# Substitutions in a minibinder against the methionine import ATP-binding protein MetN

The target was the methionine import ATP-binding protein MetN from Rhizobium meliloti.

Target sequence: MTLPRSEISAGDAVVFDAVSKRFPASGGNTAFTALDNVSLAVARGSITGIIGRSGAGKSTLIRLVNGLEKPSSGKVFVDGVDVGALDEAGLRDLRRSVGMIFQHFNLLSSRTVFGNVALPLEIAGMDRRAIEQRVRPLLELVGLADKHGRYPAELSGGQKQRIGIARALATEPKLLLSDEATSALDPETTQSILELLRRINAELGLTVLLITHEMEVVKAVTSDVAVIDKGEIVERGHTFDVFTHSRHETTRALLSGLAGSKLPEAVARGLKPAAASGDRVVVRLTFFGAAAERPLISQLIQSVGAEVNIIAGTIDEIGGKPYGSLVVAYGADAETSGKAERFFTENGLVTEVLGYVA

Starting minibinder sequence: MKKMKEILDAILELDPEDAKEMLDVFLNSIEEFLEEFKKKGKDPEDFEEELDEFLDKQEFFVEFMIRLMRARRRR

Co-folded model of the target and the binder:
Amino acid sequence: MTLPRSEISAGDAVVFDAVSKRFPASGGNTAFTALDNVSLAVARGSITGIIGRSGAGKSTLIRLVNGLEKPSSGKVFVDGVDVGALDEAGLRDLRRSVGMIFQHFNLLSSRTVFGNVALPLEIAGMDRRAIEQRVRPLLELVGLADKHGRYPAELSGGQKQRIGIARALATEPKLLLSDEATSALDPETTQSILELLRRINAELGLTVLLITHEMEVVKAVTSDVAVIDKGEIVERGHTFDVFTHSRHETTRALLSGLAGSKLPEAVARGLKPAAASGDRVVVRLTFFGAAAERPLISQLIQSVGAEVNIIAGTIDEIGGKPYGSLVVAYGADAETSGKAERFFTENGLVTEVLGYVA
Amino acid sequence: MKKMKEILDAILELDPEDAKEMLDVFLNSIEEFLEEFKKKGKDPEDFEEELDEFLDKQEFFVEFMIRLMRARRRR
């Protein structure tokens, strides 16, 4: 379904309306379609994730938002403005209103921390006093106030990315685009950067469009997500719903890479699509909020009246909401399974049968 | 290497001072990429693919900055 012009909401920061992008054969490369009839709306003030495998079309979406690529068909709107209709002056204004956070930092080694953050303001022609008044609060925001005179070579990757974030904020953008900003960082540093982005979104009301291939990033910081595969949006919605009720195989494949969602290898290898006599069913249980505080395991065992194995499990957050996930196995016979299913329904658990084991 | 040459050609079309700054960024980012690749102990056969991905990211950065810097020149 395309998004007609009349349905574009003032509450959307970015709209892709039936966008296709094709690249002709060139330089030894064959012709290919990077995006095929993509429709997606990014709500103002949201942190929206776009996730997919390498080559799925993610970078093309970013280039379209910045007007560095033109769609082959369809339209892209940023803050209600048709990007394709902008003249050169309009495109310059667009690019100033969009803050970019890059994976590889792209900091000037010859400039201090302050100098790097100031660069976009210098380009905009701002005088030195105004630059100082703008940059110093930004350095406090990103936790680098005491390092303003340092050079990038003196800093960690996380500190370099904080400079990149401050630089992206310098022009007071309406939209932040994050292009794999944490992919080169270790997990602890990644969490710290994602918390900073969440704080910026909350305190400044800033829309964040976050491009990543890592479901851990989407889980940690986004409220909304779109899954792109081979140039098409194959699934989208609130992050919580997409994670807990995923429908597309690409989404499930991305989710299977998360810590705590993987089955032990021996169990996965023995998993069958149908039960033989005496087999056990393997079921993923998902539970939310108050359900995470209940003694679900003991209550399940009591209700089933039979052996229940815990194969894997985690307690975590998705889109800022607590959830739990358990993978259990129990007898696949009608009596045992019937009791288990009744327990799941009575307790509001979301369940997924993964298969059967001996 | 075609992407590398294209990026360098684009940078060198800027005014000399802007070109120097952009070359500084680009060359430093290449050095960081090479050091990171070596530290990961990755198979040399993966180098070409990872370099291509890196250069795609840098091309975007360079194009974005060139458009931004040219806006300054009209002031």
């Amino acid at each position: 379904m395309t998004l007609p012009r009349s349905e574009i909401s003032a509450g959307d920061a970015v709209v892709f309306d039936a966008v296709s992008k094709r690249f002709p054969a060139s330089g030894g490369n064959t012709a290919f379609t990077a995006l095929d009839n993509v429709s997606l709306a990014v709500a103002r003030g949201s942190i929206t994730g776009i996730i997919g495998r390498s080559g799925a079309g993610k970078s093309t979406l970013i280039r379209l938002v910045n007007g560095l690529e033109k769609p082959s068909s369809g339209k892209v709107f940023v803050d209600g403005v048709d990007v394709g209709a902008l003249d050169e002056a309009g495109l310059r204004d667009l690019r100033r209103s969009v803050g970019m956070i890059f994976q590889h930092f792209n900091l000037l080694s010859s400039r201090t921390v302050f100098g790097n953050v100031a660069l976009p303001l210098e380009i905009a022609g701002m005088d030195r006093r105004a630059i100082e008044q703008r940059v110093r609060p930004l350095l406090e925001l990103v936790g680098l106030a005491d390092k303003h005179g340092r050079y990038p070579a003196e800093l960690s990757g996380g500190q370099k990315q904080r400079i990149g974030i401050a630089r992206a904020l310098a022009t007071e953008p309406k939209l932040l685009l994050s292009d794999e900003a944490t992919s080169a960082l270790d997990p602890e540093t990644t969490q710290s950067i994602l918390e900073l982005l969440r704080r910026i979104n909350a305190e400044l009301g800033l829309t964040v469009l976050l491009i990543t291939h890592e479901m851990e990033v989407v889980k940690a910081v986004t409220s909304d997500v779109a899954v792109i595969d081979k140039g098409e949006i194959v699934e989208r919605g609130h992050t919580f719903d997409v994670f807990t009720h995923s429908r597309h195989e690409t989404t499930r494949a991305l989710l299977s890479g998360l810590a705590g969602s993987k089955l032990p290898e021996a169990v996965a290898r023995g998993l069958k699509p149908a039960a033989a006599s005496g087999d056990r069913v393997v079921v993923r249980l998902t539970f939310f909020g108050a359900a995470a505080e209940r003694p679900l395991i003991s209550q399940l065992i009591q209700s089933v009246g039979a052996e229940v194995n815990i194969i894997a499990g985690t307690i975590d957050e998705i889109g800022g909401k607590p959830y739990g996930s358990l993978v259990v196995a129990y007898g696949a016979d009608a009596e045992t399974s019937g009791k288990a299913e009744r327990f799941f329904t009575e307790n509001g658990l979301v369940t997924e049968v993964l298969g059967y084991v001996a | 290497m075609k992407k590398m040459k294209e990026i360098l050609d684009a940078i060198l079309e800027l005014d000399p001072e802007d070109a120097k700054e952009m070359l500084d960024v680009f060359l430093n980012s290449i050095e960081e990429f090479l050091e990171e690749f070596k530290k990961k102990g990755k198979d040399p056969e993966d180098f070409e693919e990872e370099l291509d991905e890196f250069l795609d990211k840098q091309e975007f950065f360079v194009e974005f900055m060139i458009r931004l810097m040219r806006a300054r020149r009209r002031r």

All structures and binding effects described here were predicted by computation, and none was measured experimentally.

## F54I+K57I

With F54I+K57I, the binder was predicted to hold the target far more loosely than the parent sequence did. Binder F54 and K57, both in helix 3, had rested against target H104, and K57 had formed a salt bridge with target D179. Isoleucine offers neither an aromatic ring nor a charge, which may be why the complex could no longer be modelled reliably. The parent sequence was retained.

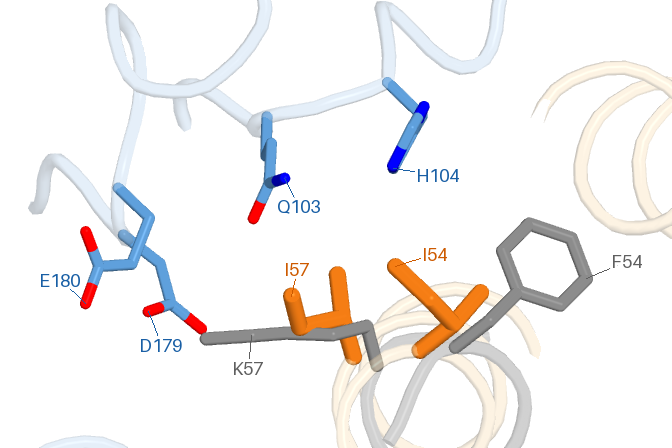
F54I+K57I near target Q103, H104, D179 and E180, with old side chains in gray, new ones in orange and target residues in blue. These views use one predicted model apiece and draw its polar contacts as dashes; the text follows the consensus of the predictions, so the two can differ.

## K57H+F60W

K57H+F60W likely made the binder much looser than the parent sequence. Binder H57 exchanged the salt bridge with target D179 for a hydrogen bond and left target H104. In the same helix, W60 kept the phenylalanine's contacts with target I62, R63, L68 and M100, but touched D179 in place of F102. A weaker charge pairing or an oversized ring could have been responsible, and the candidate was discarded.

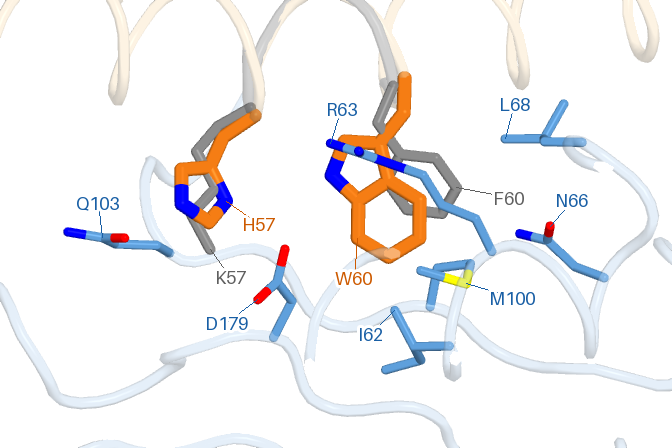
K57H+F60W among target I62, R63, L68, M100 and D179.

## R67M+R72W

Upon R67M+R72W, the complex was predicted to form less readily, so neither substitution was kept. Binder M67, in helix 3, still lay against target L68 and R95, without placing a positive charge beside the latter. In the binder's terminal loop, R72 had touched only target I123, whereas W72 also reached R92, R96 and A124. These seemingly favorable contacts did not explain the decline.

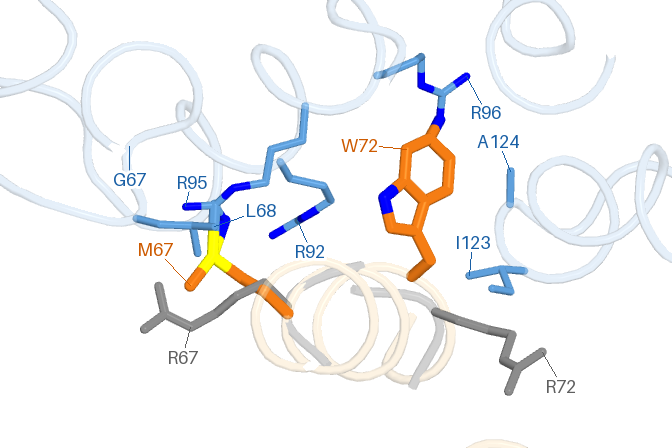
R67M+R72W beside target L68, R92, R95, R96, I123 and A124.

## F61Y+L68Q

The F61Y+L68Q candidate was predicted to be a tighter binder and became the parent sequence. In binder helix 3, Y61 preserved the phenylalanine's packing against target F102 and N106. Binder L68 had leaned on target I123, while Q68 only grazed I123 and R95. A polar amide may suit the neighborhood of an arginine better than leucine does, although the contacts gave no clear reason for the gain.

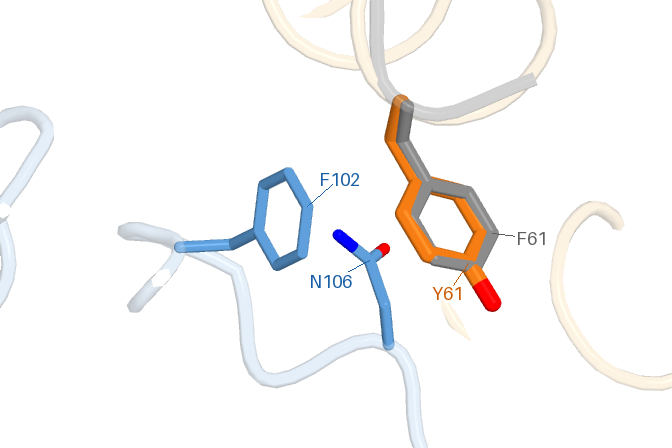
F61Y beside target F102 and N106.

## V25A+K57E

With V25A+K57E applied, binding was presumably reduced, and the parent sequence stood. Binder V25, in helix 2, had packed against target N106 and L108, which the smaller alanine only brushed. Binder E57 gained hydrogen bonds to target Q103 and H104, but set a negative charge beside D179, the lysine's former partner. Repulsion there, poorer packing at position 25, or both probably outweighed the new bonds.

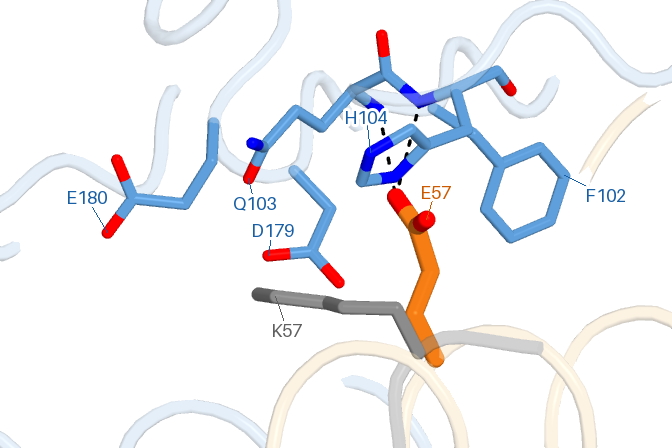
K57E near target F102, Q103, H104 and D179.

## R67Y+Q68N

The computed affinity of R67Y+Q68N declined relative to the parent sequence, and the pair was dropped. Binder Y67 stayed against target R95 but lost target L68, while the shorter N68 settled on target I123 and no longer reached R95. Binder A71 also parted from target R92, suggesting that the end of helix 3 sat less well.

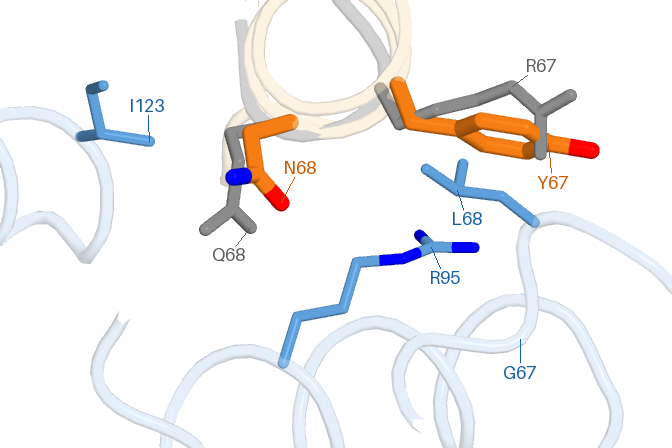
R67Y+Q68N near target L68, R95 and I123.

## E59D+R74D

For E59D+R74D, predicted binding matched that of the parent sequence, which remained in place. In binder helix 3, E59 had scarcely reached target R63, whereas D59 formed a salt bridge with it. Loop position 74 had no lasting contact with either side chain. The added ion pair brought no evident benefit, perhaps because such pairs contribute little when exposed to water.

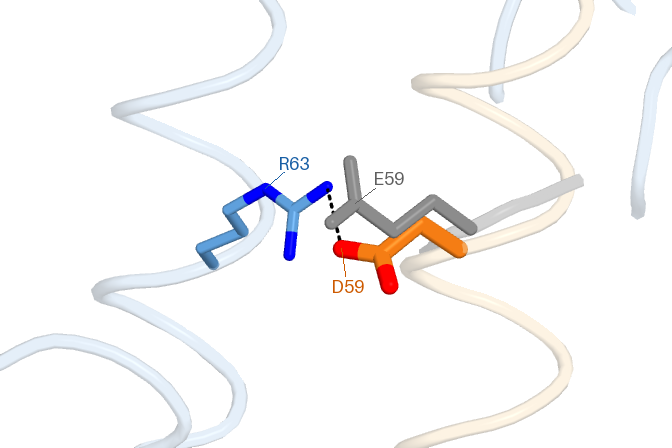
E59D beside target R63.

## E21K+D24V

E21K+D24V likely made the binder looser and was not carried forward. In binder helix 2, K21 still touched target L108, but a salt bridge with target R111 gave way to a pairing of like charges. Binder D24 had hydrogen-bonded to the backbone and side chains of target S109 and S110, which a valine side chain cannot do. Either change could account for the decline.

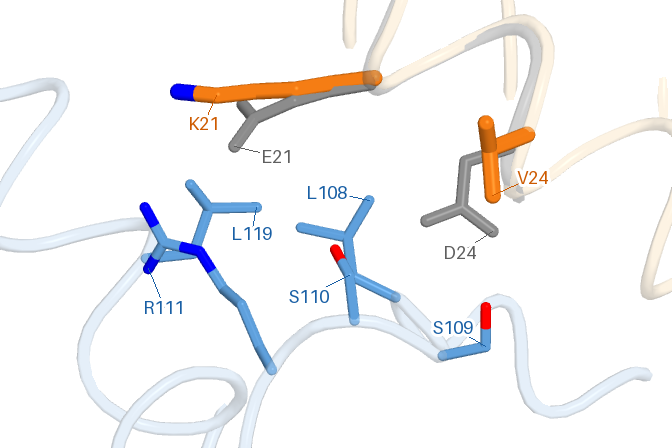
E21K+D24V beside target L108, S109, S110 and R111.

## E63D+R75Q

Upon E63D+R75Q, the modelled complex formed about as readily, and the parent sequence was unchanged. Binder E63, in helix 3, had packed against target L68, and the shorter aspartate kept the charge while making only glancing contact. Terminal position 75 held no steady contact before or after, so little was apparently at stake.

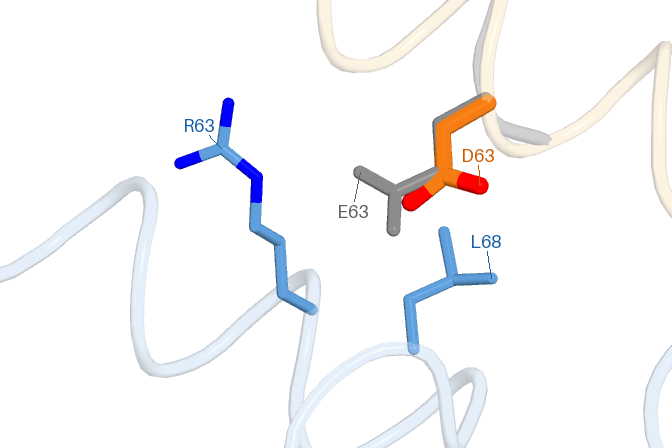
E63D near target R63 and L68.

## K57I+M65F

The K57I+M65F candidate was predicted to be a far looser binder and was rejected. Binder K57 had engaged target H104 and D179, while M65, further along helix 3, had only skimmed target L119 and I123. No reliable bound arrangement emerged. K57I was common to both candidates with this result so far, implicating the lost lysine, although the bulkier F65 may have contributed.

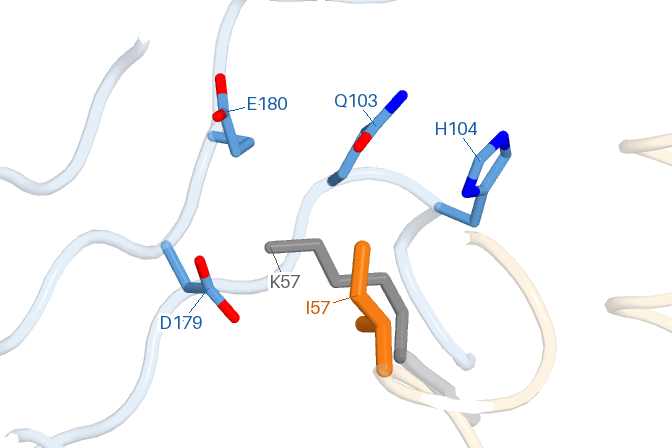
K57I near target Q103, H104, D179 and E180.

## E21I+F60T

With E21I+F60T applied, binding was presumably enhanced, and this candidate became the parent sequence. Binder I21 gave up the salt bridge with target R111 but packed against both L108 and L119, a nonpolar surface suited to isoleucine. Binder T60 replaced the phenylalanine's broad packing with a hydrogen bond to target R63. Binder N28 and S29 also gained hydrogen bonds, to the target's L107 backbone and N106 respectively. The helices may have seated better, but neither substitution could be credited alone.

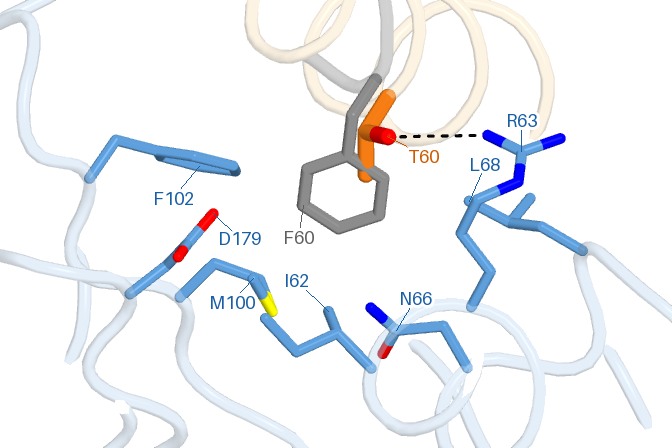
F60T near target I62, R63, L68, M100 and F102.

## E63V+M69K

In silico, the affinity of E63V+M69K fell far below that of the parent sequence, which was kept. Binder V63 still touched target L68 but lost the salt bridge that E63 made with target R63 in this parent, although binder E59 formed one instead. Binder K69 brought a charge against the nonpolar target I123, where methionine had lain. Binder I21 also left target L119, and D24 lost its bonds to the backbone of target S109 and S110, suggesting that the disturbance spread to helix 2.

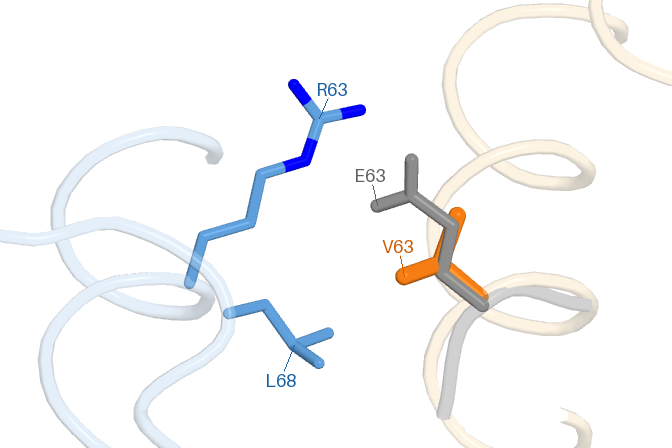
E63V beside target R63 and L68.

## L12A+L34I

With L12A+L34I, the binder was expected to hold the target much as the parent sequence did, and the pair was not adopted. Binder positions 12 and 34, in helices 1 and 2, made no sustained contact with the target before or after, consistent with the neutral result.

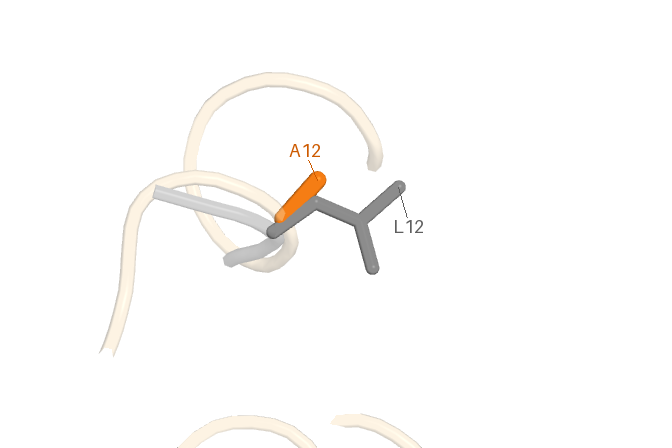
L12A, with no target residue near enough to be drawn.

## Y61F+R73E

Y61F+R73E likely left the binder neither tighter nor looser, so the parent sequence stayed. Binder F61 packed against target F102 and N106 just as tyrosine had, and loop position 73 remained free of steady contacts. The hydroxyl thus seemed dispensable, hinting that L68Q mattered more in the earlier F61Y+L68Q gain.

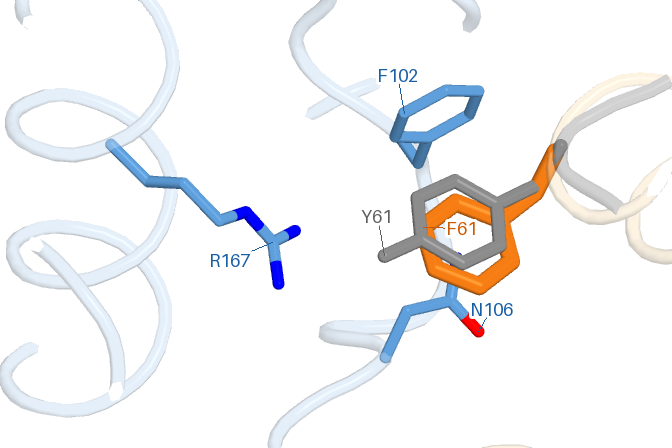
Y61F near target F102, N106 and R167.

## D24E+F64I

Upon D24E+F64I, the complex was predicted to form about as readily, and neither substitution was retained. Binder E24 preserved the hydrogen bonds to target S109 and S110. In helix 3, I64 kept the phenylalanine's contact with target N66 but exchanged R95 and M100 for L68. Each replacement kept the broad chemical character of its predecessor, which apparently sufficed.

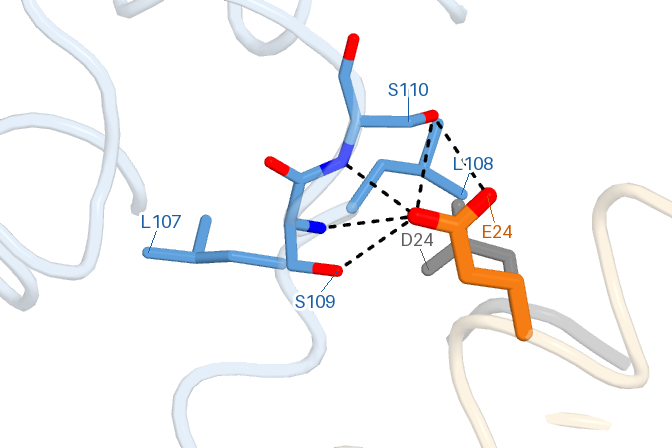
D24E beside target L107, L108, S109 and S110.

## R67A+R72E

The R67A+R72E candidate was computed to be about as tight a binder as the parent sequence and did not replace it. Binder A67 lost most of the arginine's packing on target L68 and R95, along with its like charge near R95. Binder E72 kept target I123, added R92 and A124, and formed a salt bridge with R96. Gains and losses may have cancelled, or both may have been minor.

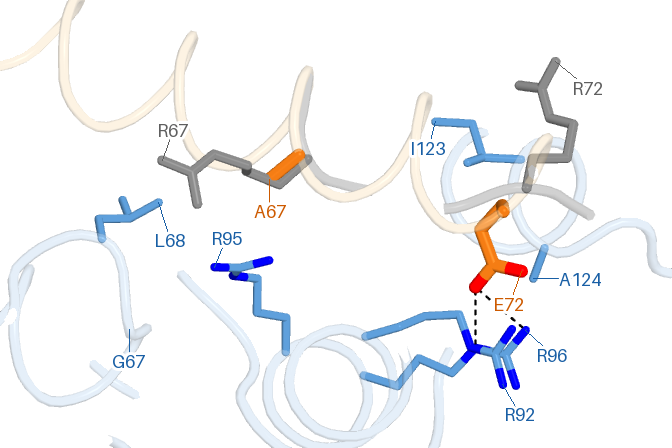
R67A+R72E near target L68, R92, R95, R96, I123 and A124.

## The resulting design

The best design overall carried E21I+F60T+F61Y+L68Q. It was predicted to bind more tightly than the starting minibinder, and its interface was modelled with confidence.

Final sequence: MKKMKEILDAILELDPEDAKIMLDVFLNSIEEFLEEFKKKGKDPEDFEEELDEFLDKQETYVEFMIRQMRARRRR

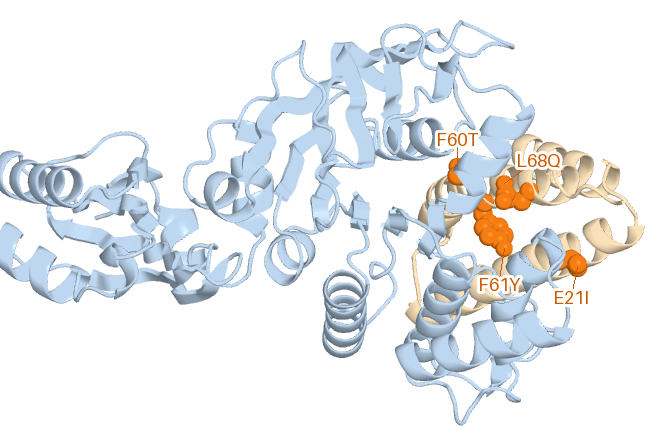
The final complex, with the target in pale blue, the binder in pale orange and side chains differing from the start as orange spheres.

## What MetN favored in a binder

Because substitutions came in pairs, preferences at single positions remained inferences. In binder helix 3, the predictions most consistently favored lysine at 57, paired with target D179 and lying beside F54 on target H104. They also favored either phenylalanine or tyrosine at 61 against target F102 and N106, a small polar residue at 60 and an acid at 63 near target R63, and a hydrophobic residue at 64. Glutamine at 68 suited target R95, as methionine at 69 suited target I123.

In binder helix 2, the predictions favored nonpolar side chains at 21 and 25 against target L108, and either acid at 24 for target S109 and S110. Binder N28, S29 and Q58 supplied hydrogen bonds around target N106 and L107, and E32 paired with target K160.

Predicted binding suffered in every candidate that replaced binder K57, and in those with lysine at 21 or 69, valine at 24 or 63, alanine at 25, tryptophan at 60 or 72, methionine or tyrosine at 67, or asparagine at 68. Binder positions 12, 34, 59 and 73 to 75 tolerated the changes tried, and additional contacts alone did not reliably improve predicted affinity.